The target is a phosphotyrosine protein phosphatase I domain-containing protein from Bacillota. Its site combines a nonpolar patch with neighbouring polar and charged residues, spread over helices and loops.

Target sequence: MRVLFVCTGNTCRSPMAEGLLKEKIRLIGKNKEAIKVSSAGLITVDGLEASEYSIEALNDRGIDIREHRSRRLTVNMIEEADLILTMTRAHKIAVTMKSEKAIGKTYTLKEYVDDTELEMDIADPFGMDMDAYLYCAEEISKALDLVISKITGELI

The starting design, a 66-residue minibinder: SLEGLSPAQRRRREQLRRSKDRDLETLRQVYEEVVAEGGPSPRTERLYRQGQYAAVFDYLYAVERV

Predicted starting complex, target first:
Amino acid sequence: MRVLFVCTGNTCRSPMAEGLLKEKIRLIGKNKEAIKVSSAGLITVDGLEASEYSIEALNDRGIDIREHRSRRLTVNMIEEADLILTMTRAHKIAVTMKSEKAIGKTYTLKEYVDDTELEMDIADPFGMDMDAYLYCAEEISKALDLVISKITGELI
Amino acid sequence: SLEGLSPAQRRRREQLRRSKDRDLETLRQVYEEVVAEGGPSPRTERLYRQGQYAAVFDYLYAVERV
């Protein structure tokens, strides 16, 4: 199963989502070879490092994303993914505009886990302080606990 | 929760507002790229040309639910 995270730049939000999900899969030990995780950006260039605050936010959790390099989202990435998780509703629409094959497998992260009582979007921390990145990482981490349960059928 | 307006909660609301505006601009840029490459569906194109980015989201969301 291939899971693809998408945000605008692939430097702030989606690298954290990728790193967090990879670590959570590694810790459960069962489905780690069956689940492939990647990320891409809608408006970006290839090869950018993750934001320093994103690196630090995940480092606080023992997760190293310093080797992350941004990728511009391609139609091939959309086609190869089994599940596409976007940070916001605007991202979701943008992905489906790039390829109709994204329809039916693209969700916002919060929509996918049925968190409909609050904001559907994971806010962009870009241009803000470290606390905004820590908040963002925590918001993503909580949603990914539910994603793991949904895609594996085994986790709490 | 809609309770309390701590400094952190006010910053959170401001972050959400700015994030939404930035992500709608991302959507606009992607739409223009897709149009240049051969275009999205006629429905999506019509809504974009009318400046209804939020309506584009609502339409595509409704289609996916069906």

The binder's first helix runs from the target's A123, D124 and M128, past T88 and H91, to the patch around L42, I43, A94 and M97. Its second helix touches target I93.

All structures and outcomes here come from computer predictions, not from measurements. Each variant makes one swap in the template, the best design so far, and the swap carries forward only if the variant ranks better.

## Variant 1: D23->R

Binder D23, in the first helix, forms a salt bridge with target R13, hydrogen bonds to H91 and touches T88, though it lies near the negative D124. What does reversing its charge do?

Prediction: The variant ranks far worse and has no reliable pose. Arginine probably sacrifices the polar pairings while bringing a long, positive side chain close to target R13.

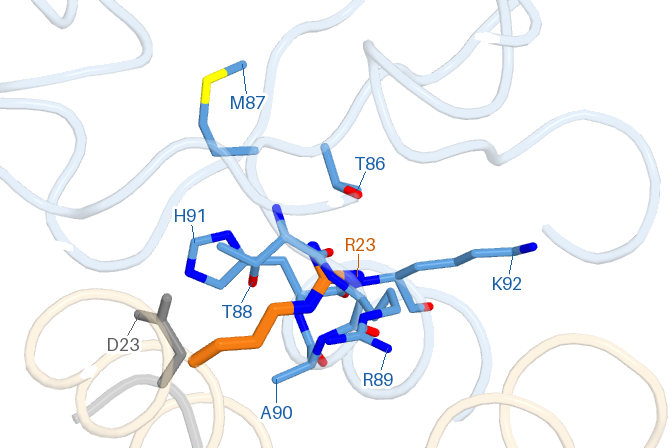
D23->R overlaid on the template's pose near target T88, A90 and H91, with the old side chain gray, the new one orange and target residues blue. The close-ups each come from a single predicted structure, whose polar contacts are dashed; the discussion ignores those that don't recur across predictions.

## Variant 2: L27->P

One turn along, binder L27 rests against target I93, A94 and M97. Can proline take its place?

Prediction: Computed binding goes down sharply, and the binder's placement becomes uncertain. Proline lacks the backbone NH that a helix needs, so it likely distorts the helix as well as removing leucine's fit.

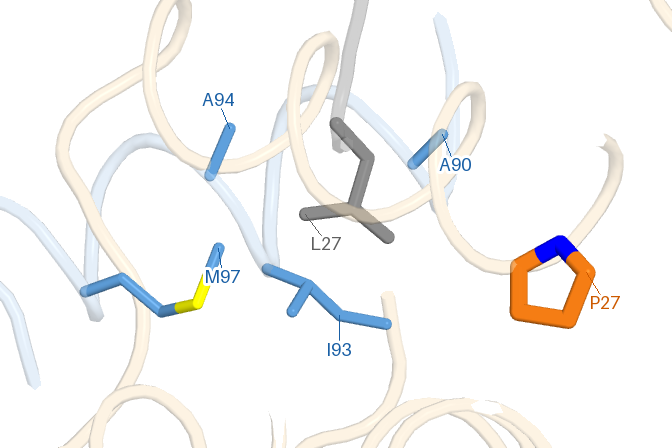
L27->P on the template's pose, beside target I93, A94 and M97.

## Variant 3: L27->W

The same leucine's target partners, I93, A94 and M97, are all nonpolar. How do they take to tryptophan?

Prediction: Predicted affinity is much lower, with no dependable model of the complex. Being hydrophobic is apparently not enough, and the rigid double ring may be too large for the space.

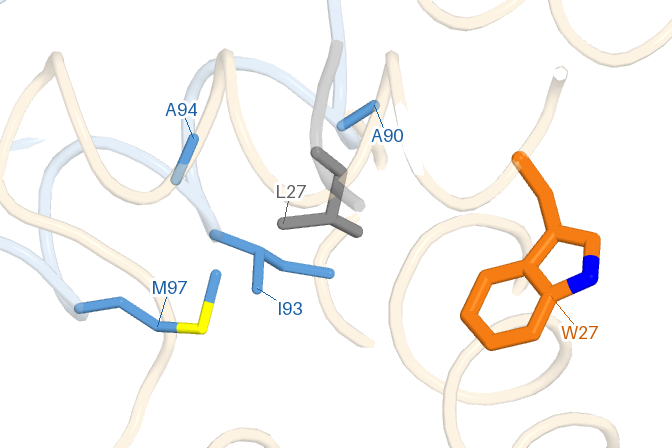
L27->W on the template's pose, with target A90, I93, A94 and M97.

## Variant 4: R22->M

Binder R22, in the first helix, lies against target D124 and forms a salt bridge with it. What happens with methionine, which is long but neutral?

Prediction: This swap ranks far below the template and yields no convincing pose. Methionine keeps some of arginine's reach, which points to the missing charge as the likely cause.

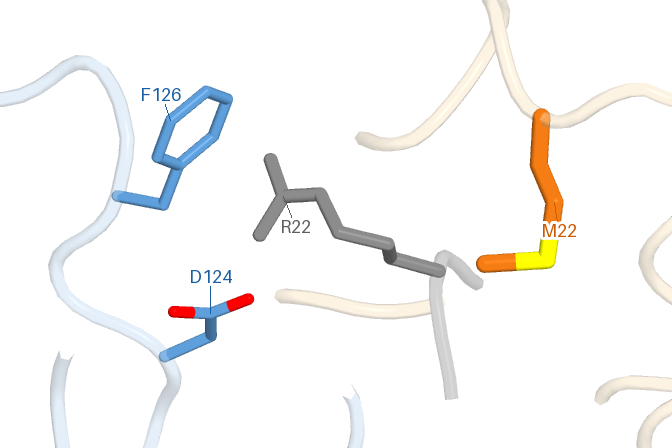
R22->M on the template's pose, next to target D124 and F126.

## Variant 5: Y61->F

Y61 sits in the binder's second helix and makes no consistent contact with the target. Does removing its hydroxyl matter?

Prediction: Computed binding is essentially unchanged. Phenylalanine makes no lasting contact either, suggesting that the hydroxyl adds little in this pose. The template keeps its tyrosine.

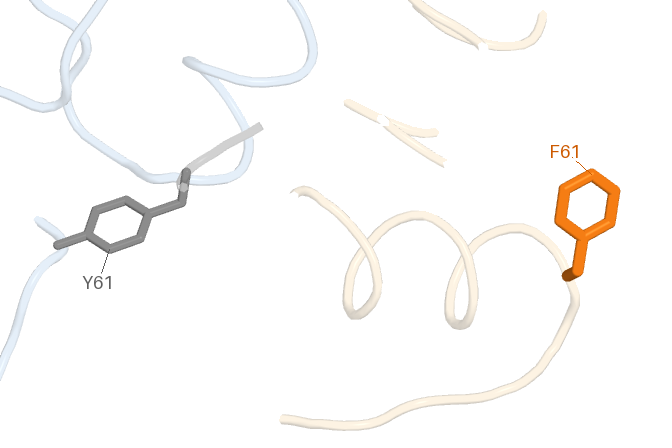
Y61->F with the template overlaid on the variant's pose and no target residue near enough to draw.

## Variant 6: Q15->I

Binder Q15, early in the first helix, nestles against target A123 and M128. How does isoleucine fare beside these nonpolar residues?

Prediction: It ranks much worse, and no clear binding mode emerges. Isoleucine is shorter and branches next to the backbone, so it may lack the reach and polar tip that suit this target loop.

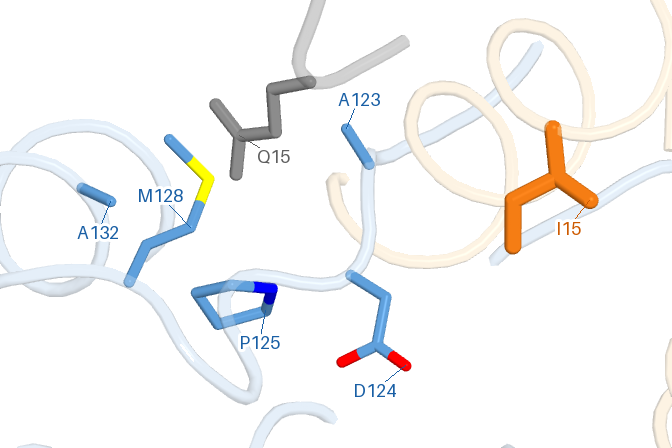
Q15->I on the template's pose, near target A123, D124, P125 and M128.

## Variant 7: L27->R

What if binder L27, which touches target I93, A94 and M97, becomes a flexible, charged arginine?

Prediction: Predicted affinity is far lower, and the pose is unreliable. Burying a charge here is probably costly. Together with proline and tryptophan, this suggests that the position needs a moderately sized, nonpolar residue that suits a helix.

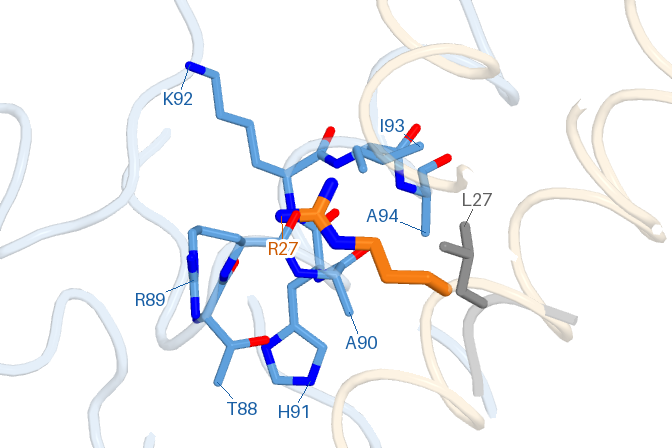
L27->R on the template's pose, along the target stretch from T88 to A94.

## Variant 8: V34->P

Binder V34 touches target M97 from near the end of the first helix. Is proline tolerated this far along?

Prediction: Computed binding goes down. P34 has no stable contact with the target, although binder E33 gains a salt bridge to target K98, and binder F57 and Y61 reach target A90 and R89, respectively. Lost packing and a disturbed helix end plausibly outweigh those gains.

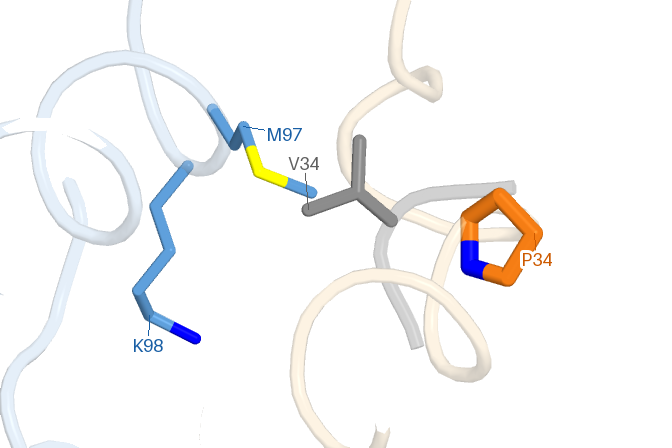
V34->P beside target M97 and K98.

## Variant 9: Q29->F

Binder Q29, in the first helix, leans on I43 in a target loop. What does an aromatic ring do there?

Prediction: The ranking stays about level, so Q29 remains. F29 still touches I43, but the pose shifts. Binder D23 loses its links to target R13 and H91 and meets A90, binder T26 picks up target I43, and binder V30 trades I43 for M97. These changes may roughly cancel.

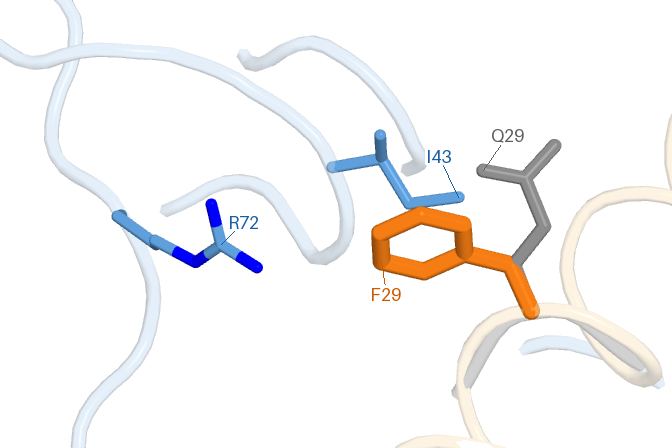
Q29->F with target I43 and R72.

## Variant 10: V30->G

Binder V30 reaches from the first helix to target L42 and I43 in a loop, and to A94 and K98 in a helix. Can the position do without a side chain?

Prediction: Computed binding drops steeply, leaving no trustworthy pose. Glycine likely leaves a gap between these target segments and loosens the binder's helix.

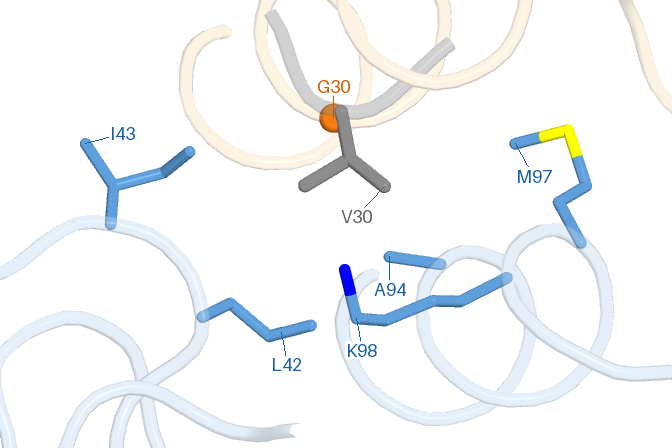
V30->G among target L42, I43, A94, M97 and K98.

## Variant 11: R22->V

Binder R22 both touches target D124 and pairs with its charge. How does compact, nonpolar valine compare?

Prediction: Valine ranks far worse, and the complex cannot be modelled with confidence. Methionine and valine differ in shape but both lack charge, strengthening the inference that the salt bridge matters.

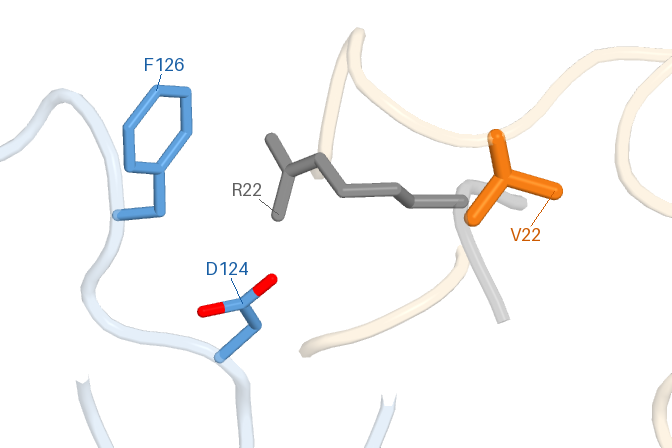
R22->V on the template's pose, beside target D124 and F126.

## Variant 12: R12->F

Early in the first helix, binder R12 lies against target Y135 and forms a salt bridge with E139. What comes of placing phenylalanine next to that tyrosine?

Prediction: Much lower predicted affinity follows, with no settled pose. A rigid, uncharged ring may be a poor match for this acidic part of the target.

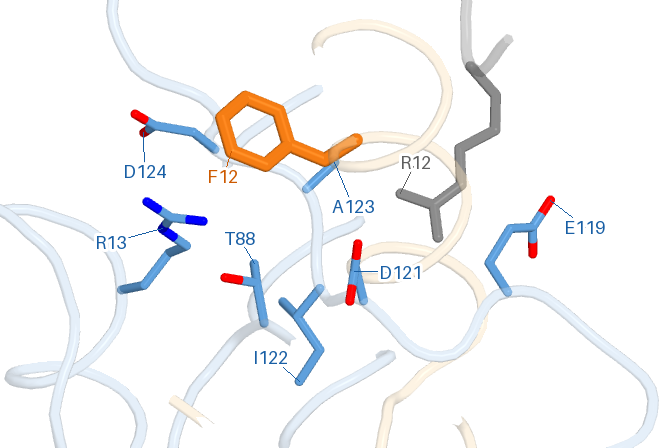
R12->F on the template's pose, with target R13, E119, D121 and D124.

## Variant 13: R12->K

Lysine is positive too, but a little shorter. Can it stand in for binder R12 against target Y135 and E139?

Prediction: Predicted affinity is about the same, and the template retains R12. K12 touches Y135 without the E139 salt bridge, while binder Y48 gains a hydrogen bond to the backbone of target I93. That particular bridge seems dispensable, provided the side chain stays flexible and positive.

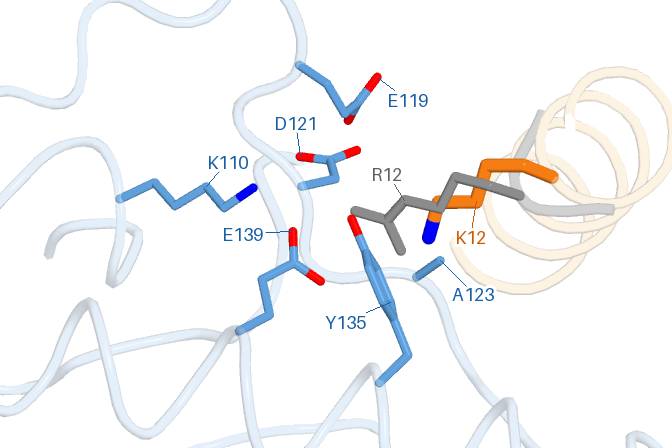
R12->K near target D121, Y135 and E139.

## Variant 14: V30->P

Proline is close to valine in size. How does it do in place of binder V30, among target L42, I43, A94 and K98?

Prediction: The variant ranks much worse, and its position on the target is uncertain. Like glycine, proline probably harms both the packing and the helix, and these swaps cannot separate the two effects.

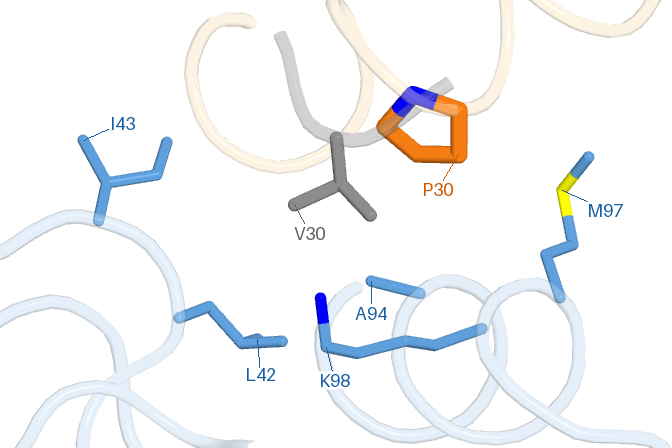
V30->P surrounded by target L42, I43, A94, M97 and K98.

## Variant 15: V34->I

Binder V34 contacts target M97. What does isoleucine, one carbon larger, change?

Prediction: Computed binding goes up greatly, and this variant becomes the template. I34 touches both M97 and K98, and the pose shifts. Binder K20 gains a salt bridge to target D121, while binder D23 and V30 meet target A90 and M97, respectively. Binder R12 loses its bridge to target E139, and D23 its links to target R13 and H91.

The extra reach likely seats the helix end more snugly, though the shifted pose may also contribute.

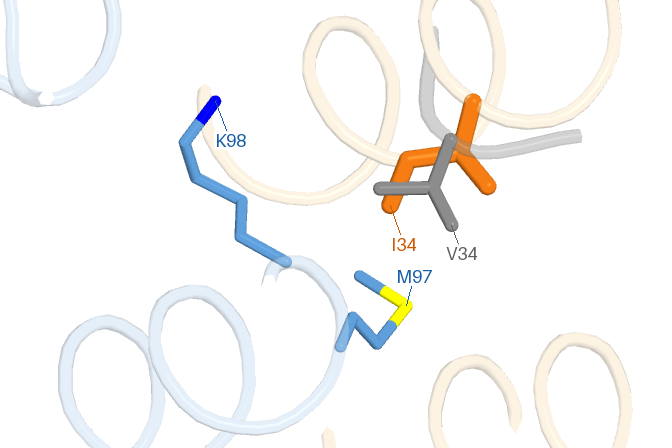
V34->I next to target M97 and K98.

## Variant 16: Y53->R

In the template, which now carries I34, Y53 of the second helix has no persistent target contact. Does arginine there make a difference?

Prediction: Predicted affinity is higher, and the swap is kept. R53 has no regular partner on the target either. Elsewhere, binder E14 meets target M128, and binder Q15 touches target D124 and hydrogen bonds to the A123 backbone, while binder K20 loses its bridge to target D121. The effect may be indirect, but the contacts do not explain how.

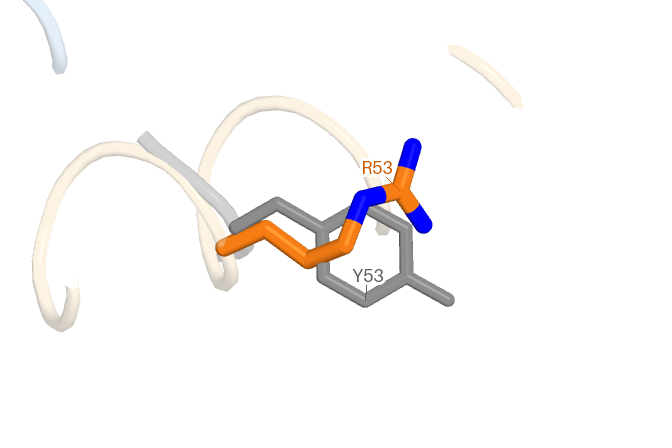
Y53->R, with no target residue close enough to show.

## What the target wants

The best design carries V34->I/Y53->R, ranks far better than the start and has a confidently predicted interface.

Final sequence: SLEGLSPAQRRRREQLRRSKDRDLETLRQVYEEIVAEGGPSPRTERLYRQGQRAAVFDYLYAVERV

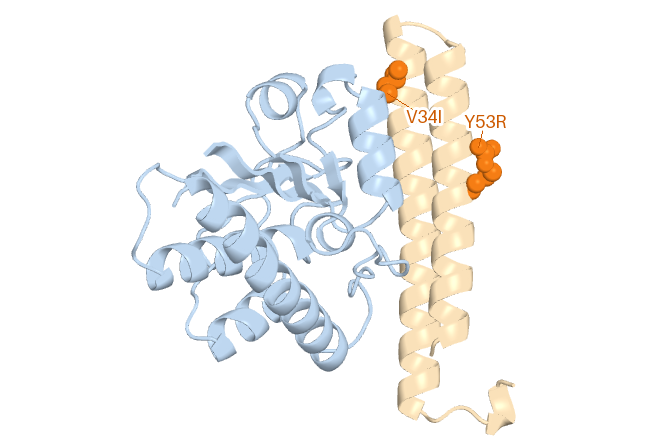
The whole final complex, with the target pale blue, the binder pale orange and the V34->I/Y53->R side chains as orange spheres.

The predictions favor an intact first helix that presents medium-sized nonpolar side chains to the patch around target L42, I43, A94 and M97. That means leucine at binder position 27, valine at 30 and isoleucine at 34, where it also reaches target K98.

Along the polar stretch, they favor binder R22 paired with target D124, binder D23 hydrogen bonding to target T88 and H91, and binder Q15 bonding to the backbone of target A123 and D124. Binder position 12 accepts arginine or lysine beside target Y135.

In the final model, the second helix adds support, with binder L47 against target I93, T96 and M97, and salt bridges from binder R43 and D58 to target E100 and R89. No swap tests those positions. Arginine is preferred to tyrosine at 53, for reasons that remain unclear.

The predictions argue against proline at 27, 30 or 34, glycine at 30, tryptophan or arginine at 27, a reversed charge at 23, and the nonpolar replacements tried at 12, 15 and 22.